# Reading a nanobody interface with a DUF4224 protein

An arginine stands out on a helix of the DUF4224 domain-containing protein from Variovorax, a long, positively charged side chain among acidic and nonpolar neighbours. That helix and the nearby loops form the site for a nanobody. All structures and binding effects described here are computed predictions, and none has been measured.

Target sequence: MPMTLLNRLCCAQLPLKIDDQSDIEKCDVLRAAQLIEADLPPVLHQRGRTVYSGQATVMRVTAKGQFAAKQHR

Starting nanobody: QVQLVESGGGLVQAGGSLRLSCAASGFISSISPIAWFRRAPGKEREFVAAIMWISGSTFYTDSVKGRFTISRDHAKNTVSLQMNSLRPEDTAVYYCATRLSSTLDIYWGQGTRVTVSA

This is the structural model for those sequences.
Amino acid sequence: MPMTLLNRLCCAQLPLKIDDQSDIEKCDVLRAAQLIEADLPPVLHQRGRTVYSGQATVMRVTAKGQFAAKQHR
Amino acid sequence: QVQLVESGGGLVQAGGSLRLSCAASGFISSISPIAWFRRAPGKEREFVAAIMWISGSTFYTDSVKGRFTISRDHAKNTVSLQMNSLRPEDTAVYYCATRLSSTLDIYWGQGTRVTVSA
Repeated sequence: MPMTLLNRLCCAQLPLKIDDQSDIEKCDVLRAAQLIEADLPPVLHQRGRTVYSGQATVMRVTAKGQFAAKQHR
Repeated sequence: QVQLVESGGGLVQAGGSLRLSCAASGFISSISPIAWFRRAPGKEREFVAAIMWISGSTFYTDSVKGRFTISRDHAKNTVSLQMNSLRPEDTAVYYCATRLSSTLDIYWGQGTRVTVSA
């Protein structure tokens, strides 16, 4: 759940490195939604699947992200 | 390069439904995620919904949750936004957007206008 991750990021010490593929995917979406600023690892396409080739680094939660986290809970 | 073409916009009465479509072409295998944004007159573009092209994970802004559904069709290389229970405040130009896996740049479609009358 990317909104659950967003809430955790609002409370975390940033910058934060993210290793888990599912969490990196959530970061990818949160960044696209302009709720966080993050550096994303390169993506590989293997056997029709998308695989992240390294860590994501979450730099900050944007103002929009802080607001969205409050609205979500 | 990735090219995005939106369609399906129009005029609809409040409470009605509309289905937007985003056709993606070019370097499709590099796309992740595909998202919908909207821009109401006099306002900044805001996030609406997104779907991860391969995994199918979906995300929605709170104001549309339960009313809008984003989906993908791998065979047609399209992403759709089904908009139900439309309200006048949903009136906007809707854009689809994506990034390539190799860059952080965002590619935007031309937009499709949605007008919801009271």

Numbering runs sequentially along each chain, without an antibody scheme. Each design makes one edit to the incumbent, the best design so far.

## S101N in the starting design

What happens when the binder's CDR3 residue Ser101 becomes asparagine?

The predicted effect is negative, so serine stays. Neither design has a reliably modelled pose, leaving no contacts to explain the difference.

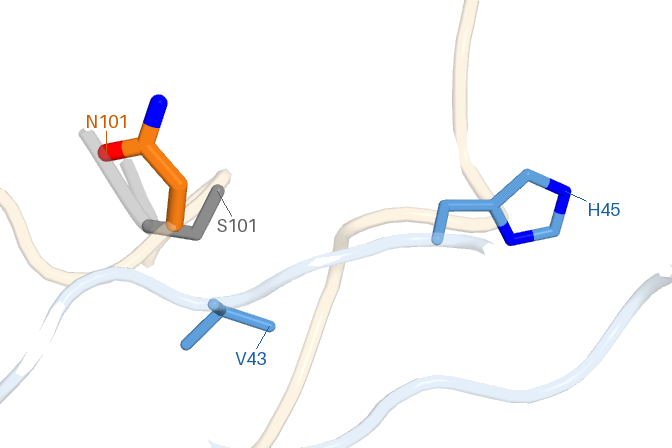
S101N, with the old side chain in gray, the new one in orange, and target Val43 and His45 in blue. Each close-up shows one of several predicted models, with close polar atoms joined by dashes; the discussion ignores those that don't recur across predictions.

## I54S

How does serine fare in place of the binder's Ile54, in CDR2?

I54S is predicted to boost binding, and this design becomes the incumbent. The previously uncertain pose is now defined, with Ser54 hydrogen bonding to the backbone of target Thr50. This target loop may accommodate serine more readily than a branched, nonpolar side chain.

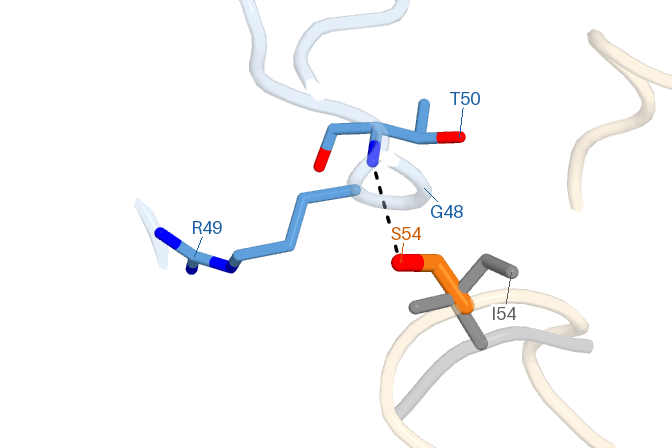
I54S beside target Gly48, Arg49 and Thr50.

## S101N alongside Ser54

With Ser54 in the binder, what does S101N do?

It is again expected to hurt, and is dropped. Ser101 rests against target Val43, whereas the asparagine design cannot be placed with confidence.

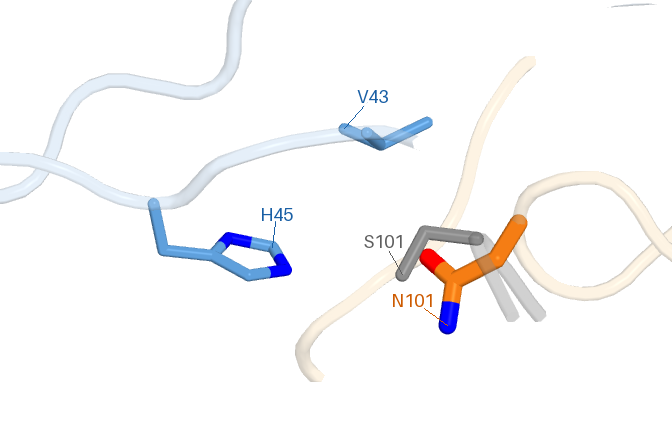
S101N near target Val43 and His45.

## L104D

What follows from replacing the binder's Leu104, in CDR3, with aspartate?

L104D is predicted to diminish binding, so leucine remains. Leu104 lies against target Arg31 and Leu40, and its backbone hydrogen bonds to that arginine. With aspartate, no dependable pose emerges. Although an acid could pair with arginine, the loss of nonpolar surface probably matters more.

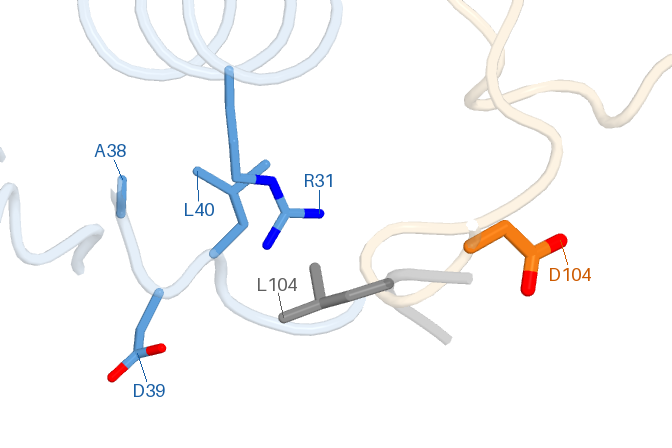
L104D with target Arg31, Ala38, Asp39 and Leu40.

## S29G

Does it matter if the binder's Ser29, in CDR1, becomes glycine?

The predicted effect is neutral, and the incumbent stands. A hydrogen bond from the Ser29 backbone to target His45 disappears, and glycine makes no lasting contact. Binder Ser101 gains a hydrogen bond to the same histidine, which may compensate.

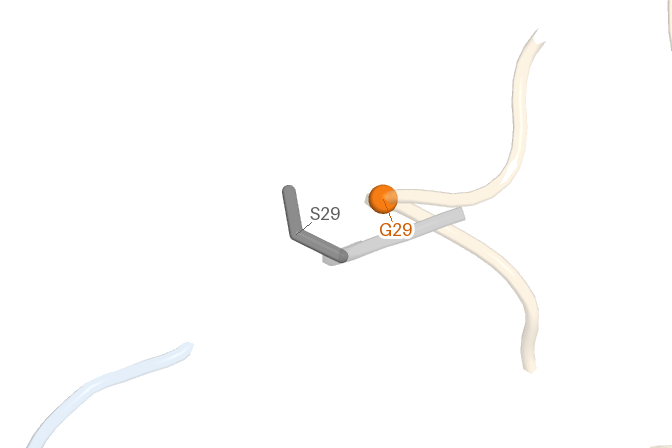
S29G, with no target residue near enough to be drawn.

## M52H

How does histidine compare with the binder's Met52, in CDR2?

M52H is expected to hurt and is not kept. Methionine nestles against target Glu25 and Val29, while the histidine design has no trustworthy pose. A flexible, nonpolar chain plausibly fits this helix surface better than a rigid, polar ring.

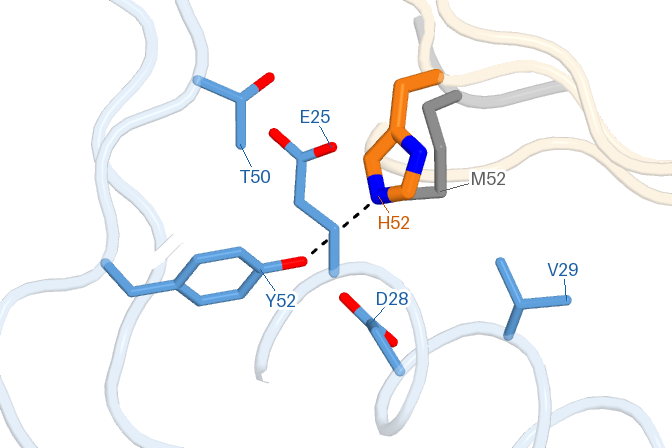
M52H among target Glu25, Asp28, Val29, Thr50 and Tyr52.

## S32V

What comes of exchanging the binder's Ser32, in CDR1, for valine?

The predicted effect is positive, and S32V joins I54S in the incumbent. Serine's hydrogen bond to target Asp28 gives way to valine's contact with target Val43. Burying two nonpolar side chains together may be worth more than a hydrogen bond that water could also supply.

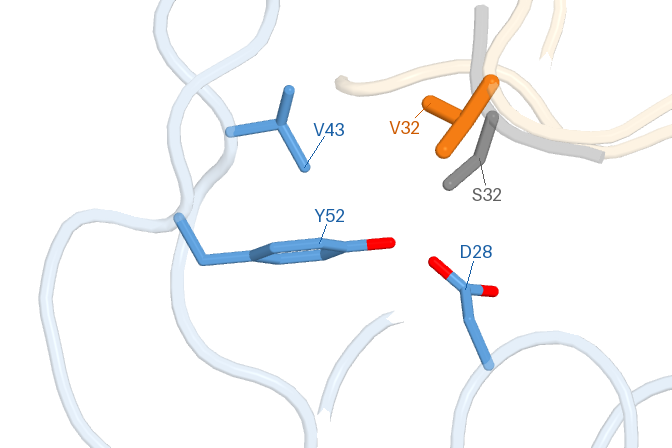
S32V with target Asp28, Val43 and Tyr52.

## A50H

What if the binder's Ala50, in CDR2, becomes histidine?

A50H is predicted to diminish binding sharply, so alanine stays. Its methyl group sits against target Val29, and with histidine the pose becomes uncertain. The likely reason is too little room for a ring.

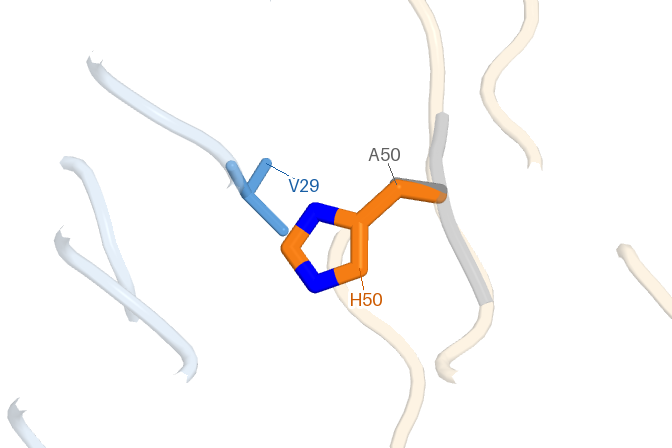
A50H laid onto the earlier design's pose, beside target Val29.

## S54E

How does glutamate do in place of the binder's Ser54?

Predicted binding is about the same, and serine is retained. Ser54 touches target Thr50 and hydrogen bonds to both its backbone and its side chain, while glutamate keeps only the packing. Elsewhere, binder Arg99 is no longer close to target Arg31, and less repulsion between them may offset the lost bonds.

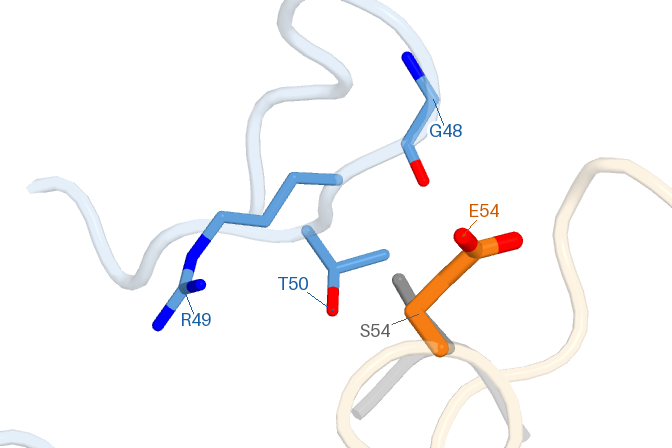
S54E next to target Gly48, Arg49 and Thr50.

## S55P

What does proline do at the binder's Ser55, in CDR2?

S55P has a negative predicted effect and is set aside. Serine hydrogen bonds to target Glu25, but proline has no hydroxyl and finds no steady partner. Binder Ser54 also loses its packing and its bond to the backbone of target Thr50, and the backbone of binder Arg45 loses its bond to target Lys64. Proline's rigidity may reshape the loop and shift the binder.

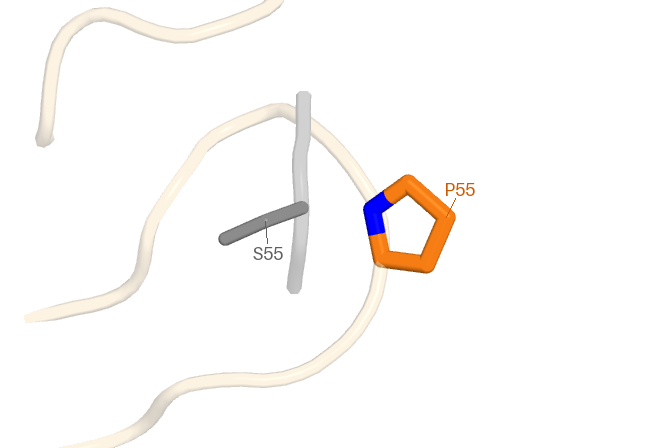
S55P, with the old binder laid onto the new pose and no target residue close enough to be drawn.

## S30G

What changes when the binder's Ser30, in CDR1, becomes glycine?

S30G is expected neither to help nor to hurt, so the incumbent holds. Serine only grazes target His45, so there is apparently little to lose when glycine gives up that contact. Binder Ser54 also comes against target Arg49.

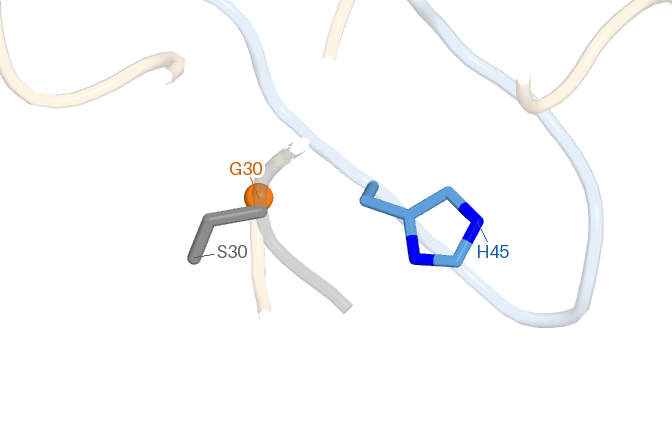
S30G near target His45.

## L104Y

How does tyrosine compare with the binder's Leu104?

L104Y leaves predicted binding essentially unchanged and is not carried forward. Tyrosine preserves the packing against target Arg31 and Leu40 and the backbone hydrogen bond to Arg31. It adds a hydrogen bond to the Leu40 backbone, and binder Ser54 meets target Arg49, without evident benefit. Together with L104D, this suggests that the position chiefly needs a sizeable nonpolar surface.

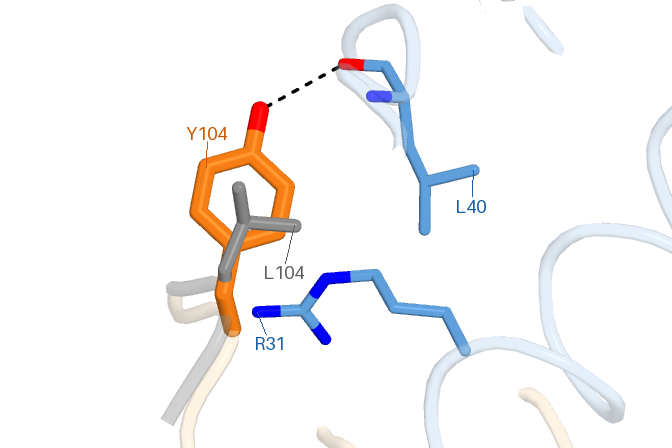
L104Y with target Arg31 and Leu40.

## S54G

What results from turning the binder's Ser54 into glycine?

S54G is expected to help, and the incumbent now carries Val32 and Gly54. Glycine gives up the hydrogen bonds to target Thr50 and only brushes that residue and target Gly48.

Packing shifts elsewhere. Binder Pro33, Phe37 and Met52 gain contacts with target Ala32, Gln34 and Asp28, respectively. Binder Phe47 and Ala50 leave target Val29, and binder Phe59 leaves target Lys26. Since glutamate matches serine, size alone does not explain position 54, and glycine's backbone freedom may be what lets the binder settle differently.

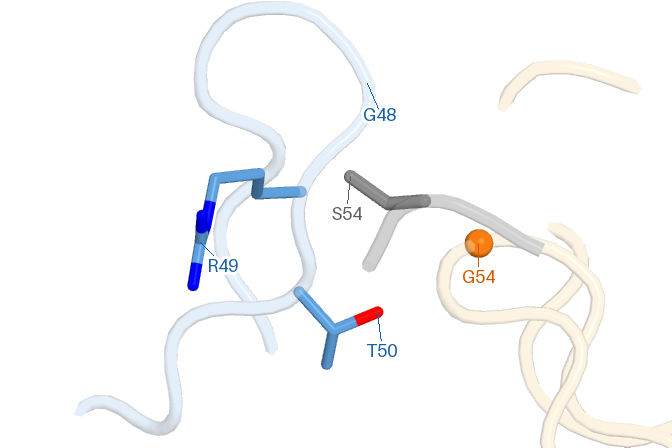
S54G beside target Gly48, Arg49 and Thr50.

## S29T

What is the effect of threonine at the binder's Ser29?

S29T is predicted to diminish binding, and serine stays. Serine now only skims target His45, whereas the threonine backbone hydrogen bonds to it. However, the three contacts gained elsewhere with S54G vanish, binder Phe47 and Ala50 return to target Val29, and binder Pro33 meets target Asp28. This rearrangement may outweigh the new bond.

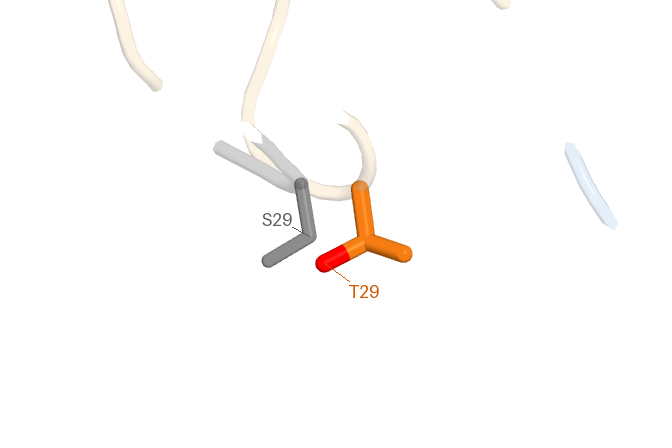
S29T, with no target residue within drawing distance.

## S30F

How does phenylalanine fare at the binder's Ser30?

The predicted effect is negative, leaving the incumbent in place. Like serine, the ring makes only glancing contact with target His45. Packing elsewhere shifts just as it does with S29T, suggesting that extra bulk in this stretch of CDR1 disturbs how the binder sits.

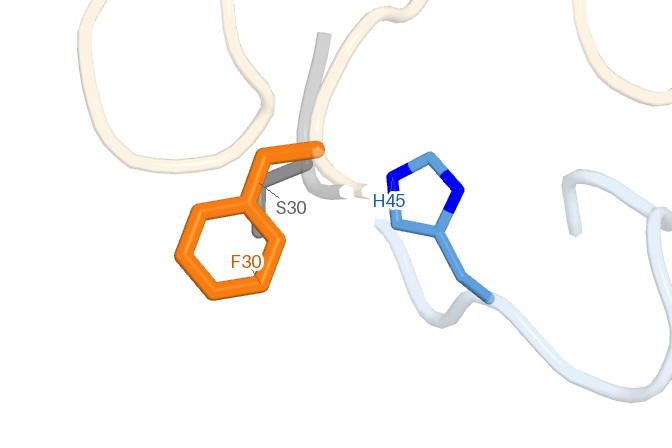
S30F near target His45.

## S101N alongside Val32 and Gly54

With Val32 and Gly54 in the binder, what does S101N do?

Here it is predicted to boost binding, and the design becomes the incumbent. Asparagine stays against target Val43 but loses serine's backbone-to-backbone hydrogen bond with it. Meanwhile, the backbone of binder Ile31 gains a hydrogen bond to target Gln46, and binder Met52 reaches target Thr50. The same edit is expected to hurt in two earlier backgrounds, so its value seems to depend on Val32, Gly54 or both.

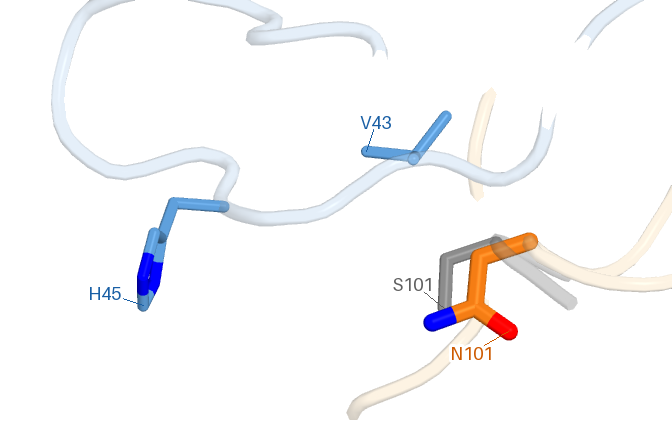
S101N with target Val43 and His45.

## The overall best design

The best design combines S32V, I54G and S101N, and its predicted binding is far better than that of the starting nanobody.

Its sequence: QVQLVESGGGLVQAGGSLRLSCAASGFISSIVPIAWFRRAPGKEREFVAAIMWGSGSTFYTDSVKGRFTISRDHAKNTVSLQMNSLRPEDTAVYYCATRLNSTLDIYWGQGTRVTVSA

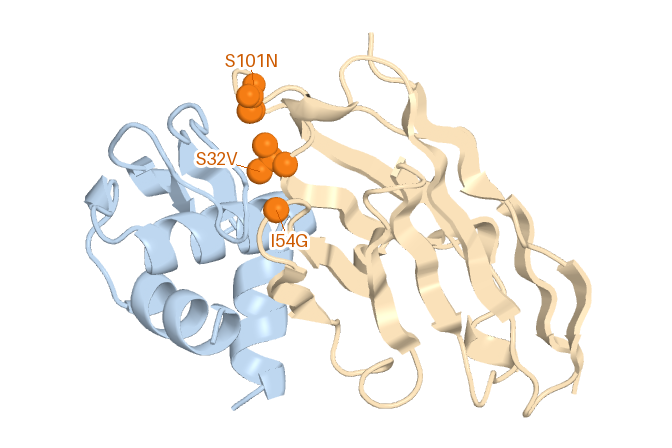
The whole final complex, with the target in pale blue, the binder in pale orange, and side chains that differ from the start as orange spheres.

## What this target wants from a binder

The predictions favor nonpolar cover over the target surface from Glu25 to Leu35. The binder supplies it with Pro33, the flexible Met52, and the rings of Phe37, Phe47 and Phe59, the last also reaching target Pro2 and Met3. Binder position 104 suits leucine or tyrosine against target Arg31 and Leu40. Target Val43 is best met by valine at binder position 32 and, in the final background, asparagine at 101.

Modelled polar contacts surround this packing. The hydroxyls of binder Ser55 and Ser57 hydrogen bond to target Glu25, binder Arg99 forms a salt bridge with target Asp28, and binder Asp62 bonds to target His72. The backbones of binder Ile31 and Arg45 engage target Gln46 and Lys64. Of these binder positions, only 55 is tested by an edit.

The predictions also favor glycine at binder position 54, alanine at 50, and serine or glycine at 29 and 30. They argue against histidine at 50 above all, and against histidine at 52, isoleucine at 54, proline at 55, aspartate at 104, threonine at 29 and phenylalanine at 30.